# Fitting an antibody to the helical surface of FlgN

The site on the bacterial protein FlgN posed a mixed chemical problem. Its helices placed greasy leucines and isoleucines beside charged and polar side chains, so a binder had to cover the former without stranding the latter away from water or a partner.

Target sequence: MLSYHLQSALSDLRDLIKITESDVEDIKIANHNPQFDRLKLKEEKLKSFESKKAMIDHEIASLISINPSTELTQLLNEEQHEYLAELKVELQNLRDANKRYAKLVLAVSNLYNTFLERLVPTEMQGYNRVASKDSTILKVRV

Starting antibody Fv: VH: EVKLEESGGGLVQPGGSMKLSCAASGFPVSFFYIDWVRQSPEKGLEWVAEISPYYFDSATNYAESVKGRFTISRDDSRSVVYLQMNNLKPEDTGIYYCTGLQGHYWGQGTTLTVSS VL: DIVLTQSPASLAVSLGQRATISCRASESLDNPEFSFLNWFQQKAGQPPKFLIYAASKLHSGVPARFSGSGSGTDFSLIIHPVEEDDTAVYFCQQDLERPYTFGGGTKLEIK

In silico complex, binder last:
Amino acid sequence: MLSYHLQSALSDLRDLIKITESDVEDIKIANHNPQFDRLKLKEEKLKSFESKKAMIDHEIASLISINPSTELTQLLNEEQHEYLAELKVELQNLRDANKRYAKLVLAVSNLYNTFLERLVPTEMQGYNRVASKDSTILKVRV
Amino acid sequence: EVKLEESGGGLVQPGGSMKLSCAASGFPVSFFYIDWVRQSPEKGLEWVAEISPYYFDSATNYAESVKGRFTISRDDSRSVVYLQMNNLKPEDTGIYYCTGLQGHYWGQGTTLTVSS
Amino acid sequence: DIVLTQSPASLAVSLGQRATISCRASESLDNPEFSFLNWFQQKAGQPPKFLIYAASKLHSGVPARFSGSGSGTDFSLIIHPVEEDDTAVYFCQQDLERPYTFGGGTKLEIK
Repeated sequence: MLSYHLQSALSDLRDLIKITESDVEDIKIANHNPQFDRLKLKEEKLKSFESKKAMIDHEIASLISINPSTELTQLLNEEQHEYLAELKVELQNLRDANKRYAKLVLAVSNLYNTFLERLVPTEMQGYNRVASKDSTILKVRV
Repeated sequence: EVKLEESGGGLVQPGGSMKLSCAASGFPVSFFYIDWVRQSPEKGLEWVAEISPYYFDSATNYAESVKGRFTISRDDSRSVVYLQMNNLKPEDTGIYYCTGLQGHYWGQGTTLTVSS
Repeated sequence: DIVLTQSPASLAVSLGQRATISCRASESLDNPEFSFLNWFQQKAGQPPKFLIYAASKLHSGVPARFSGSGSGTDFSLIIHPVEEDDTAVYFCQQDLERPYTFGGGTKLEIK
């Protein structure tokens, strides 16, 4: 049922946002272990969200095929329209949280690299910057 | 009624370029994923590219075999999806279908032949 | 990439009998409560036509003699009773993860 899948997808998005906000707070205080511990959970929630989004799209397609001459906006009830609007808002919230996290990761990496440059003579330069692996930044297919 | 109609196929030499169009009607094209899928005797059905709905910022995804050479885009005001194909190879030969609503609707296809 | 292997490659079935087409995936298509396997029908000179999504859910307008079953890695399309109009190639397809992949097809003929 479309309304159930919409609700369930919203729940996954809200969980993803909570996890990402926790990562943002932990990186501010250099608390790295909880961020690593949450990676598996974050991956699981992303896959769960993608699954429900695919089912939402299949069910919308079924509604259209049943009512081919009716506009999509009339096929969805008010509750379903509200859920879609909430999905858009929560996706933006997740993107904003991811951007904040990425900025903090980069800032920490830049500070660390600057500190190393002052401690390691120039003739020994060969260190690569600590790679910011995008695996700690949620990539949502939307 | 939902309708997808591809155009722009033809004969092109290796290394050439071609732009396919998919005219969509009967549904708001920016509200759904639109995919390009191609079909050839050698490889069968093969997913090529995708553009996501506007509320997911119209993000694009590509099959590895076309990444860097093909670009999918959408003109919301005209309800048209494009596939710009550059540096074409013989293995890109096939019938190109525009698909919508998770593959529930397909166009009739447009044929691309890459041959010298 | 998830590989889908269909069997048989071709199948000849008498009118009114049962046709069974198998699709095996190289990885589970479940996530978490749905199996992301679709079935398509393609007649000569036409684009593929959608039949079934989520392993077993019939697309609107598809006759009830089509059914799908399975989960995990093993799936079946069942046509019963087979009619003349069912002569076509049948494809499975997964939409669990990109790249979305298709099976090699099964040609159904009515003998």

Every structure and binding effect described here was computed, not measured. H: and L: mark the antibody's heavy and light chains, each numbered sequentially, while unprefixed residues belong to FlgN. Each step was compared with the reference, meaning the best design so far.

## CDR-H2 and the CDR3 loops

Step 1 made the changes H:Y55F/L:D95G. The tyrosine, in CDR-H2, had grazed K53 and L91, while the CDR-L3 aspartate had hydrogen-bonded to H58. For this variant, the predicted strength of binding shrank, and the starting design stayed the reference. No reliable pose emerged, so the cost could have come from the missing hydroxyl, the missing carboxylate or both.

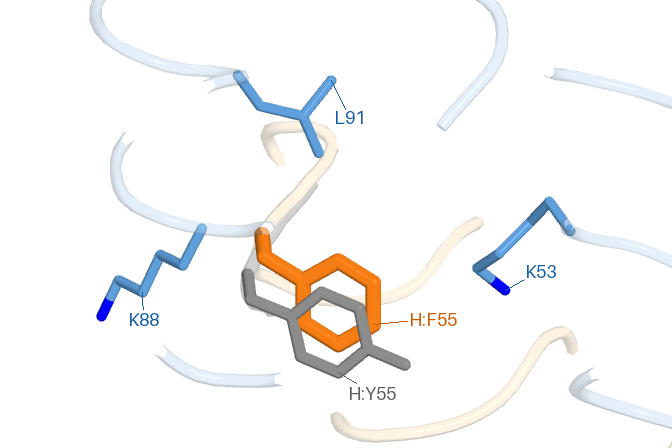
H:Y55F overlaid on the earlier pose, with the old side chain gray, the new one orange and target residues K53, K88 and L91 blue. Dashes in these pictures mark polar contacts in a single prediction; the description keeps to bonds found in a majority of the models.

Step 2 tried H:F56E, replacing a CDR-H2 ring that rested against L91 and V142. The prediction read as probably no real difference in affinity, and the change was not kept. Glutamate still reached V142, and H:D57 settled against R95, perhaps offsetting the lost L91 contact.

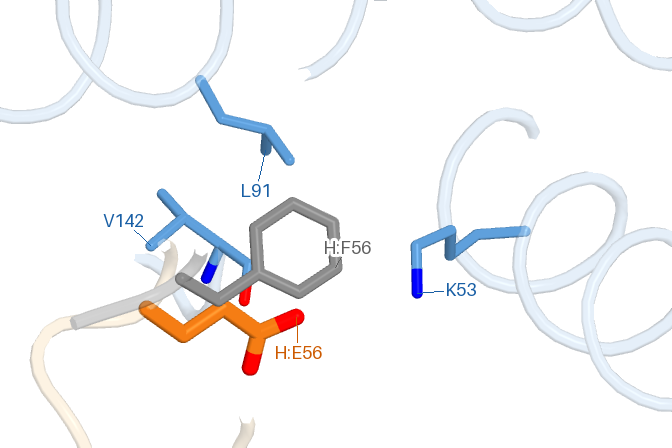
H:F56E beside target K53, L91 and V142.

Step 3 combined H:F56Y/H:H104Y, changing that same ring and a CDR-H3 histidine that hydrogen-bonded to H58 and touched A61. Swapping in the tyrosines was predicted to give a stronger binder, which became the reference. H:Y104 preserved the histidine's contacts, while H:Y56 kept L91 and V142, reached K53 and hydrogen-bonded to target D57. The pose shifted, bringing H:Y33 to K53 and H:Y55 to L84 but separating H:E1 from P68. A ring with a polar tip plausibly suited this mixed patch, although neither change was tested alone.

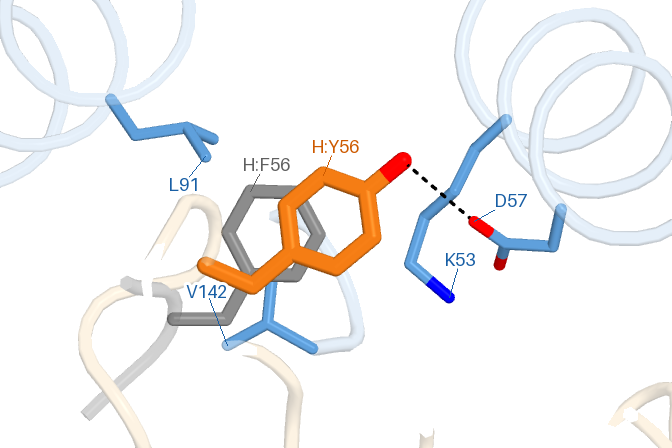
H:F56Y among target K53, D57, L91 and V142.

Step 4 introduced L:L96K in CDR-L3, where the leucine's backbone had hydrogen-bonded to R141. Modelled binding strength grew, and the lysine was carried forward. It only brushed R141; elsewhere, H:Y55 gained I60 and H:N61 lost a hydrogen bond to the V142 backbone. These contacts did not readily explain the gain.

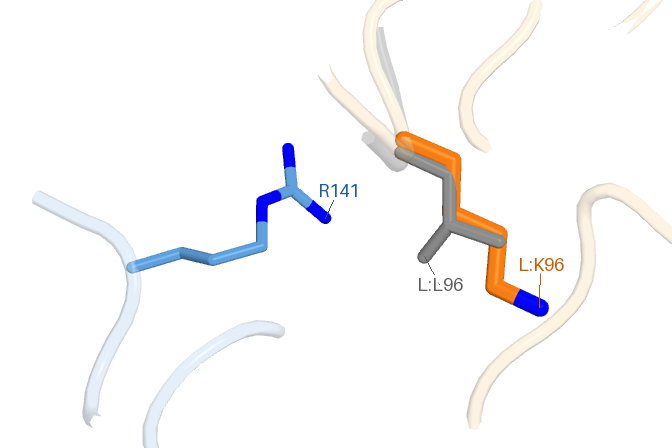
L:L96K next to target R141.

## The helical face from K53 to I64

Step 5 made H:F32E/H:Y54H/L:Y53E/L:Y100T. In CDR-H1, H:F32 had covered I60, A61, I64 and L72, and framework residue L:Y53 had leaned on H58. H:Y54 had skimmed L84 and K88, while L:Y100 had no lasting contact. The computed verdict was a large loss of affinity, and the reference stood. The pose was uncertain, but putting a carboxylate against a hydrophobic patch was one likely cost.

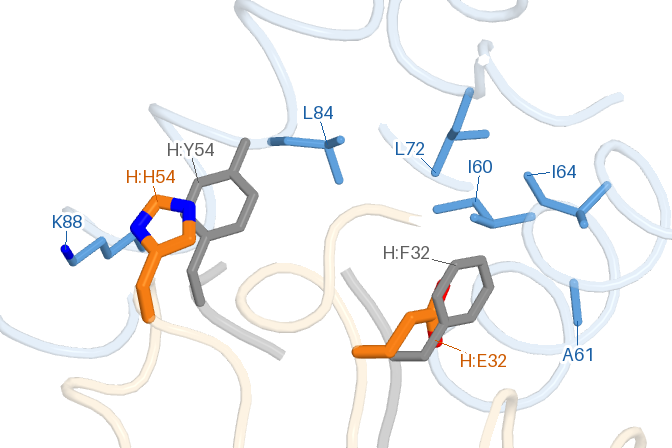
H:F32E/H:Y54H overlaid on the earlier pose near target I60, I64, L72 and L84.

Step 6 tested H:Y55F/H:Y56I/L:F34N/L:Y100D. H:Y55 had touched I60 and L84 and shared a backbone hydrogen bond with K88. H:Y56 had bonded to D57 amid K53, L87, L91 and V142. L:F34 had covered S51, A54 and M55, and L:Y100 had no steady partner. These swaps left a far weaker predicted binder, with no dependable pose, and were dropped. Removing aromatic surface from both chains may have been responsible.

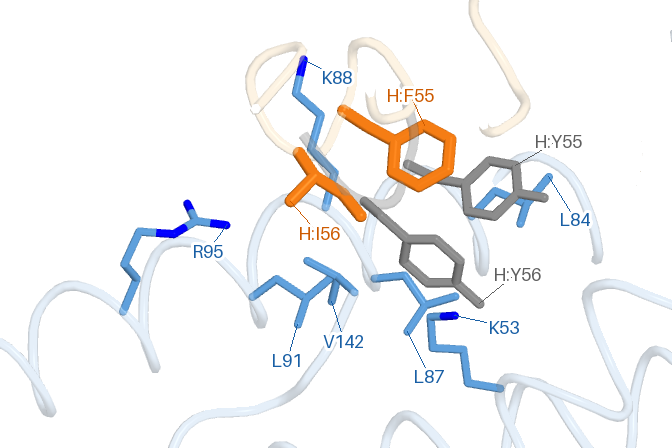
H:Y56I/H:Y55F overlaid on the earlier pose near target K53, L84, K88 and L91.

Step 7 paired H:S52Y/H:Y56K, enlarging a CDR-H2 serine at the edge of V142 and replacing the tyrosine bonded to D57. Predicted binding strength shrank sharply, and the reference held. Without a trustworthy pose, crowding at H:52 and repulsion between the new lysine and K53 were only possibilities.

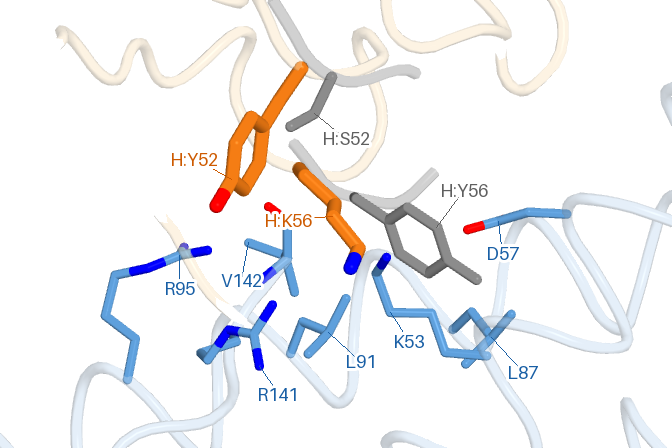
H:Y56K/H:S52Y overlaid on the earlier pose near target K53, D57 and V142.

Step 8 made H:Y56R/H:L101Y, altering the same tyrosine and a CDR-H3 leucine that touched I64. The prediction pointed to a large loss in affinity, so neither was kept. No clear pose formed. Arginine, like lysine, may have been ill-suited near K53 and R141, though its effect was not isolated.

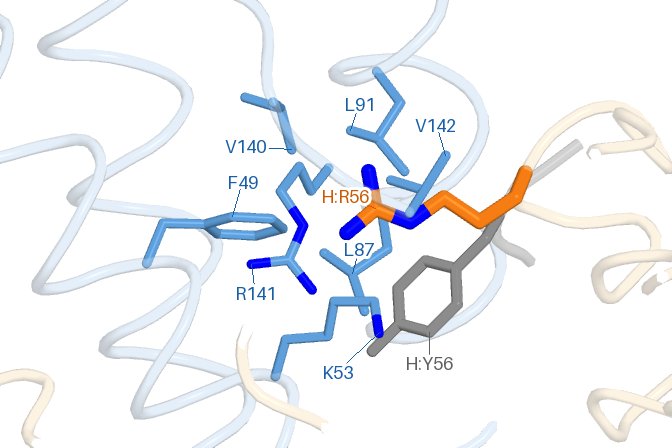
H:Y56R overlaid on the earlier pose near target K53, L91 and R141.

## CDR-L1 and the heavy loops around H58

Step 9 introduced H:L101F/L:E33D/L:F34Y/L:D95T. H:L101 had touched I64. In CDR-L1, L:E33 had grazed M55 and L:F34 had lain across S51, A54 and M55. L:D95 by then had no stable contact. Together the swaps gave a stronger predicted binder and a new reference.

H:F101 spread over I60, A61 and I64, as H:F32 withdrew from the first two. L:D33 hydrogen-bonded to S51 and formed a salt bridge with K52, L:Y34 added a hydrogen bond to H58, and L:T95 just reached R141. H:Y33 also bonded to D57. Both hydrophobic fit and polar pairing could have contributed.

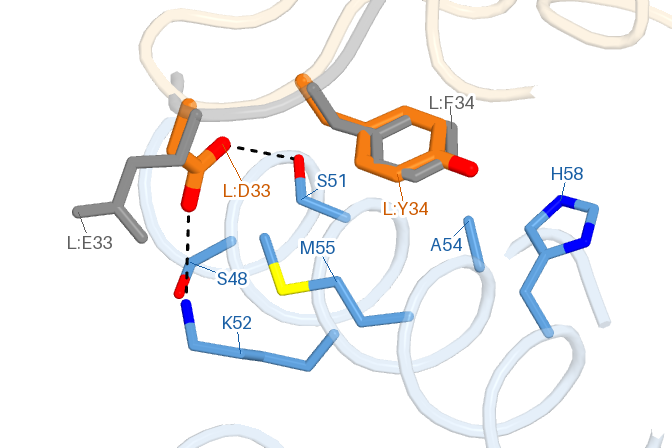
L:F34Y/L:E33D beside target S51, K52, M55 and H58.

Step 10 tried H:Y55F/H:Y56Q/H:Y104D/L:Y53D. The CDR-H2 tyrosines had engaged a surface including L84, K88, D57 and L91, while H:Y104 and L:Y53 both lay against H58. Computed binding strength fell steeply, no pose was convincing, and the set was discarded. Trading the rings around H58 for short acids probably sacrificed packing, though the CDR-H2 changes could also have mattered.

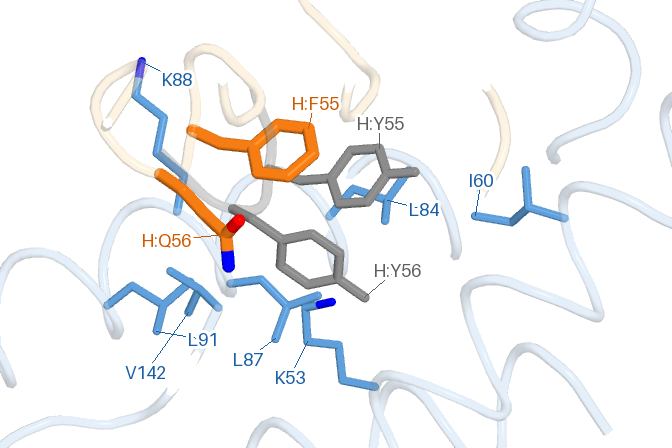
H:Y56Q/H:Y55F overlaid on the earlier pose near target K53, L84 and L91.

Step 11 made H:Y105T/L:Y34W. The CDR-H3 tyrosine had touched I64, and L:Y34 had covered S51, A54 and M55 while bonding to H58. The modelled affinity showed probably no real difference, and the reference was unchanged. Threonine lost I64, and tryptophan kept the packing without the hydrogen bond. Both lost interactions seemed dispensable, unless the larger ring or a renewed H:Y55 contact with I60 compensated.

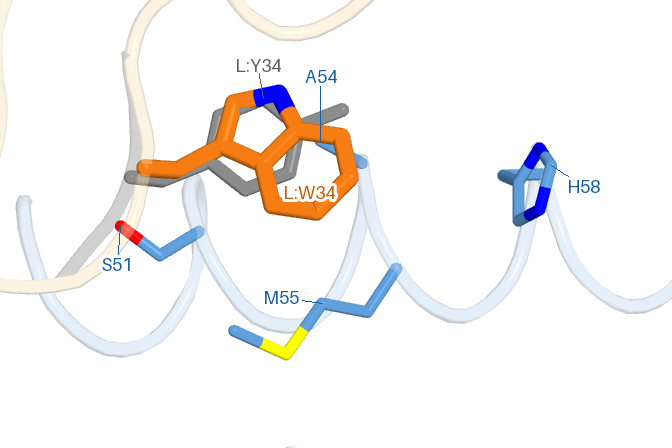
L:Y34W against target S51, A54, M55 and H58.

Step 12 tested H:F101D alone, replacing the ring over I60, A61 and I64. The swap was predicted to leave a much weaker binder and was rejected. Aspartate found no consistent partner, the pose moved, and H:Y104 and H:Y105 lost their packing against H58 and I64, respectively. This patch apparently needed a hydrophobic side chain, since it offered a carboxylate nothing in return for shedding water.

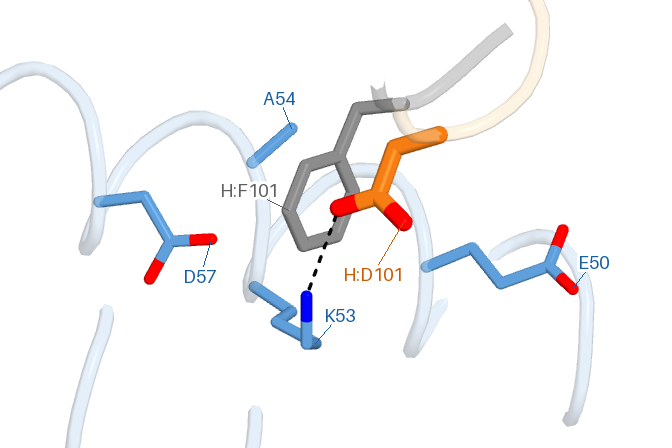
H:F101D, with the old binder overlaid on the new pose, near target E50, K53, A54 and D57.

## The surface from L72 to R95

Step 13 combined H:F31Y/L:R98F. The CDR-H1 phenylalanine had contacted L72, T73 and H81, and the CDR-L3 arginine had hydrogen-bonded to the V142 backbone. Predicted binding strength grew, and both changes entered the reference. H:Y31 kept only L72, but nearby H:F27 gained I64, L72 and L75, while H:Y105 left I64. L:F98 lay against R141. The gain may have reflected CDR-H1 repacking, removal of a positive charge near R141, or both.

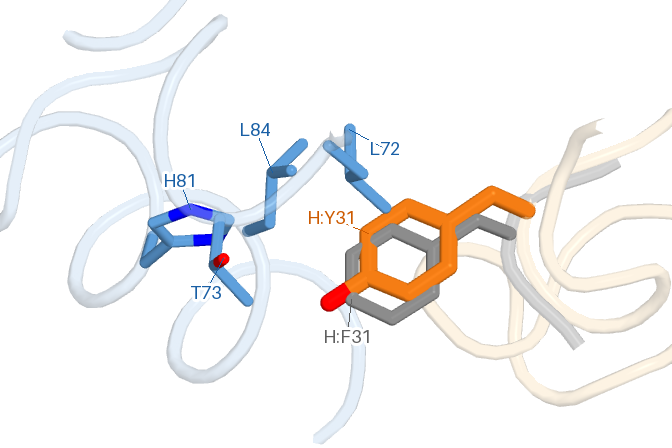
H:F31Y near target L72, T73, H81 and L84.

Step 14 made H:S52N/H:Y54L/H:D57S/L:Y34E. The first two residues had made only glancing contacts, at V142 and around L84. H:D57 had touched K88, hydrogen-bonded to Q92 and formed a salt bridge with R95, while L:Y34 had reached from S51 to H58. The prediction read as a large loss of affinity, and the reference stayed. The pose was unresolved; losing the salt bridge and the light-chain ring were plausible causes.

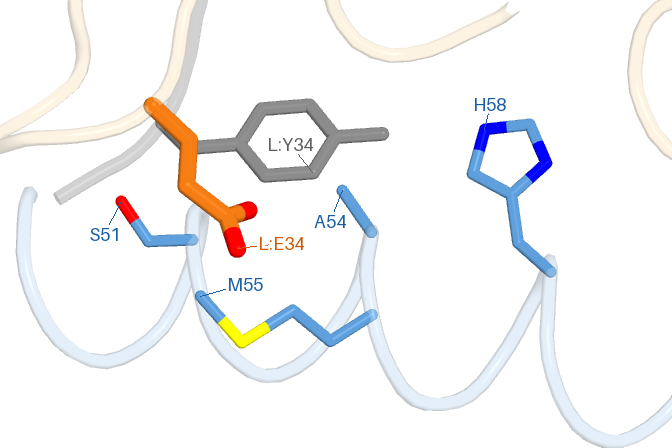
L:Y34E overlaid on the earlier pose near target S51, A54, M55 and H58.

Step 15 tried H:Y31L, where tyrosine had rested on L72. Swapping in leucine gave a weaker predicted binder, so tyrosine remained. Leucine still touched L72, but H:F27 lost L75 and H:Y56 lost V142. The ring may therefore have helped position other residues.

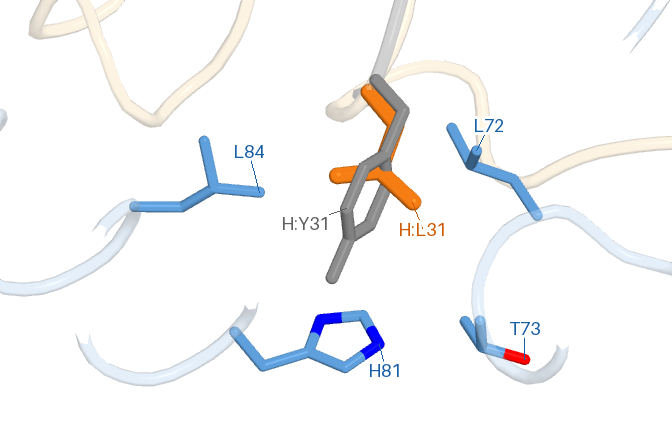
H:Y31L near target L72, T73, H81 and L84.

Step 16 paired H:F27L/H:Y55R. H:F27 had spanned I64, L72 and L75, and H:Y55 had covered I60 and L84 with its backbone bonded to K88. Modelled binding strength dropped greatly, and the pair was set aside. No credible pose resulted, but reduced hydrophobic coverage and a positive charge near K88 were reasonable suspects.

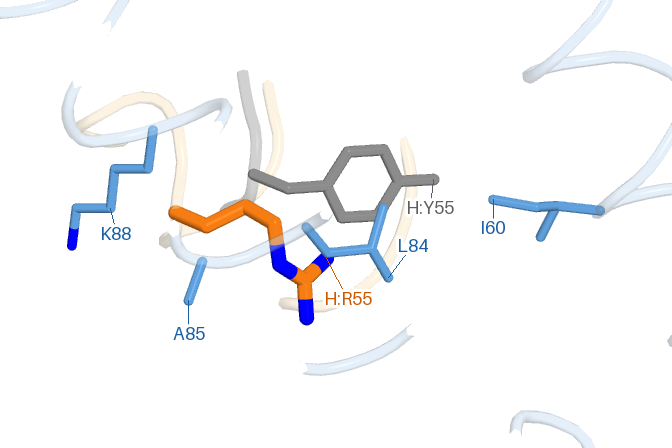
H:Y55R overlaid on the earlier pose near target I60, L84 and K88.

Step 17 introduced H:E50M/H:Y55G/H:D57Y/L:Y53T. H:E50, in CDR-H2, had only brushed V142, whereas H:Y55 had engaged I60, L84 and K88, H:D57 had paired with Q92 and R95, and L:Y53 had flanked H58. The computed result was a large loss in affinity, leaving the reference in place. With no settled pose, the blame could not be divided among lost rings, a lost salt bridge and a more flexible loop.

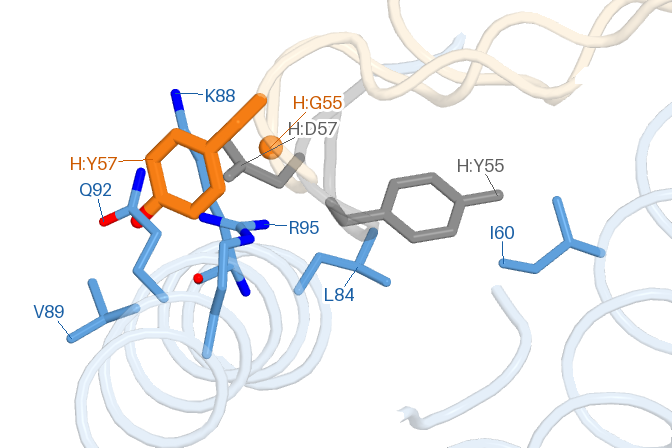
H:D57Y/H:Y55G overlaid on the earlier pose near target I60, L84, Q92 and R95.

## The whole interface

The best design came from step 13 and was predicted to bind far better than the start. It carried H:F31Y/H:F56Y/H:L101F/H:H104Y and L:E33D/L:F34Y/L:D95T/L:L96K/L:R98F.

Final sequence: VH: EVKLEESGGGLVQPGGSMKLSCAASGFPVSYFYIDWVRQSPEKGLEWVAEISPYYYDSATNYAESVKGRFTISRDDSRSVVYLQMNNLKPEDTGIYYCTGFQGYYWGQGTTLTVSS VL: DIVLTQSPASLAVSLGQRATISCRASESLDNPDYSFLNWFQQKAGQPPKFLIYAASKLHSGVPARFSGSGSGTDFSLIIHPVEEDDTAVYFCQQTKEFPYTFGGGTKLEIK

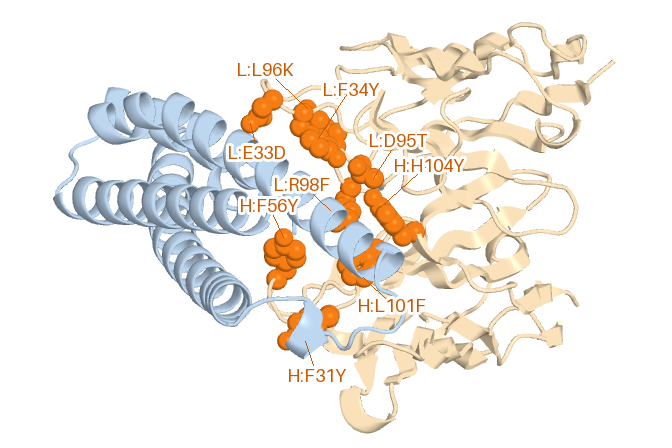
The final complex, with FlgN pale blue, the antibody pale orange and side chains that differ from the start as orange spheres.

The predictions favored hydrophobic cover for I60, I64, L72 and L84, supplied by H:F101, H:F27, H:Y31 and H:Y55. Single changes gave the clearest evidence: phenylalanine far outperformed aspartate at H:101, and tyrosine beat leucine at H:31. Where the surface turned polar, the favored designs used tyrosines, with H:Y33 and H:Y56 at K53 and D57, and H:Y104, L:Y34 and L:Y53 around H58. Tryptophan also appeared acceptable at L:34.

The same designs placed acids opposite basic residues, H:D57 at R95 and L:D33 at K52. Near R141 they carried a ring at L:98 and, for unclear reasons, lysine at L:96. The predictions argued against putting charge on the hydrophobic patch or stripping several contact rings at once. Most of those losses involved combined changes, however, and glutamate had replaced phenylalanine at H:56 with little predicted effect, so not every ring was shown to be essential.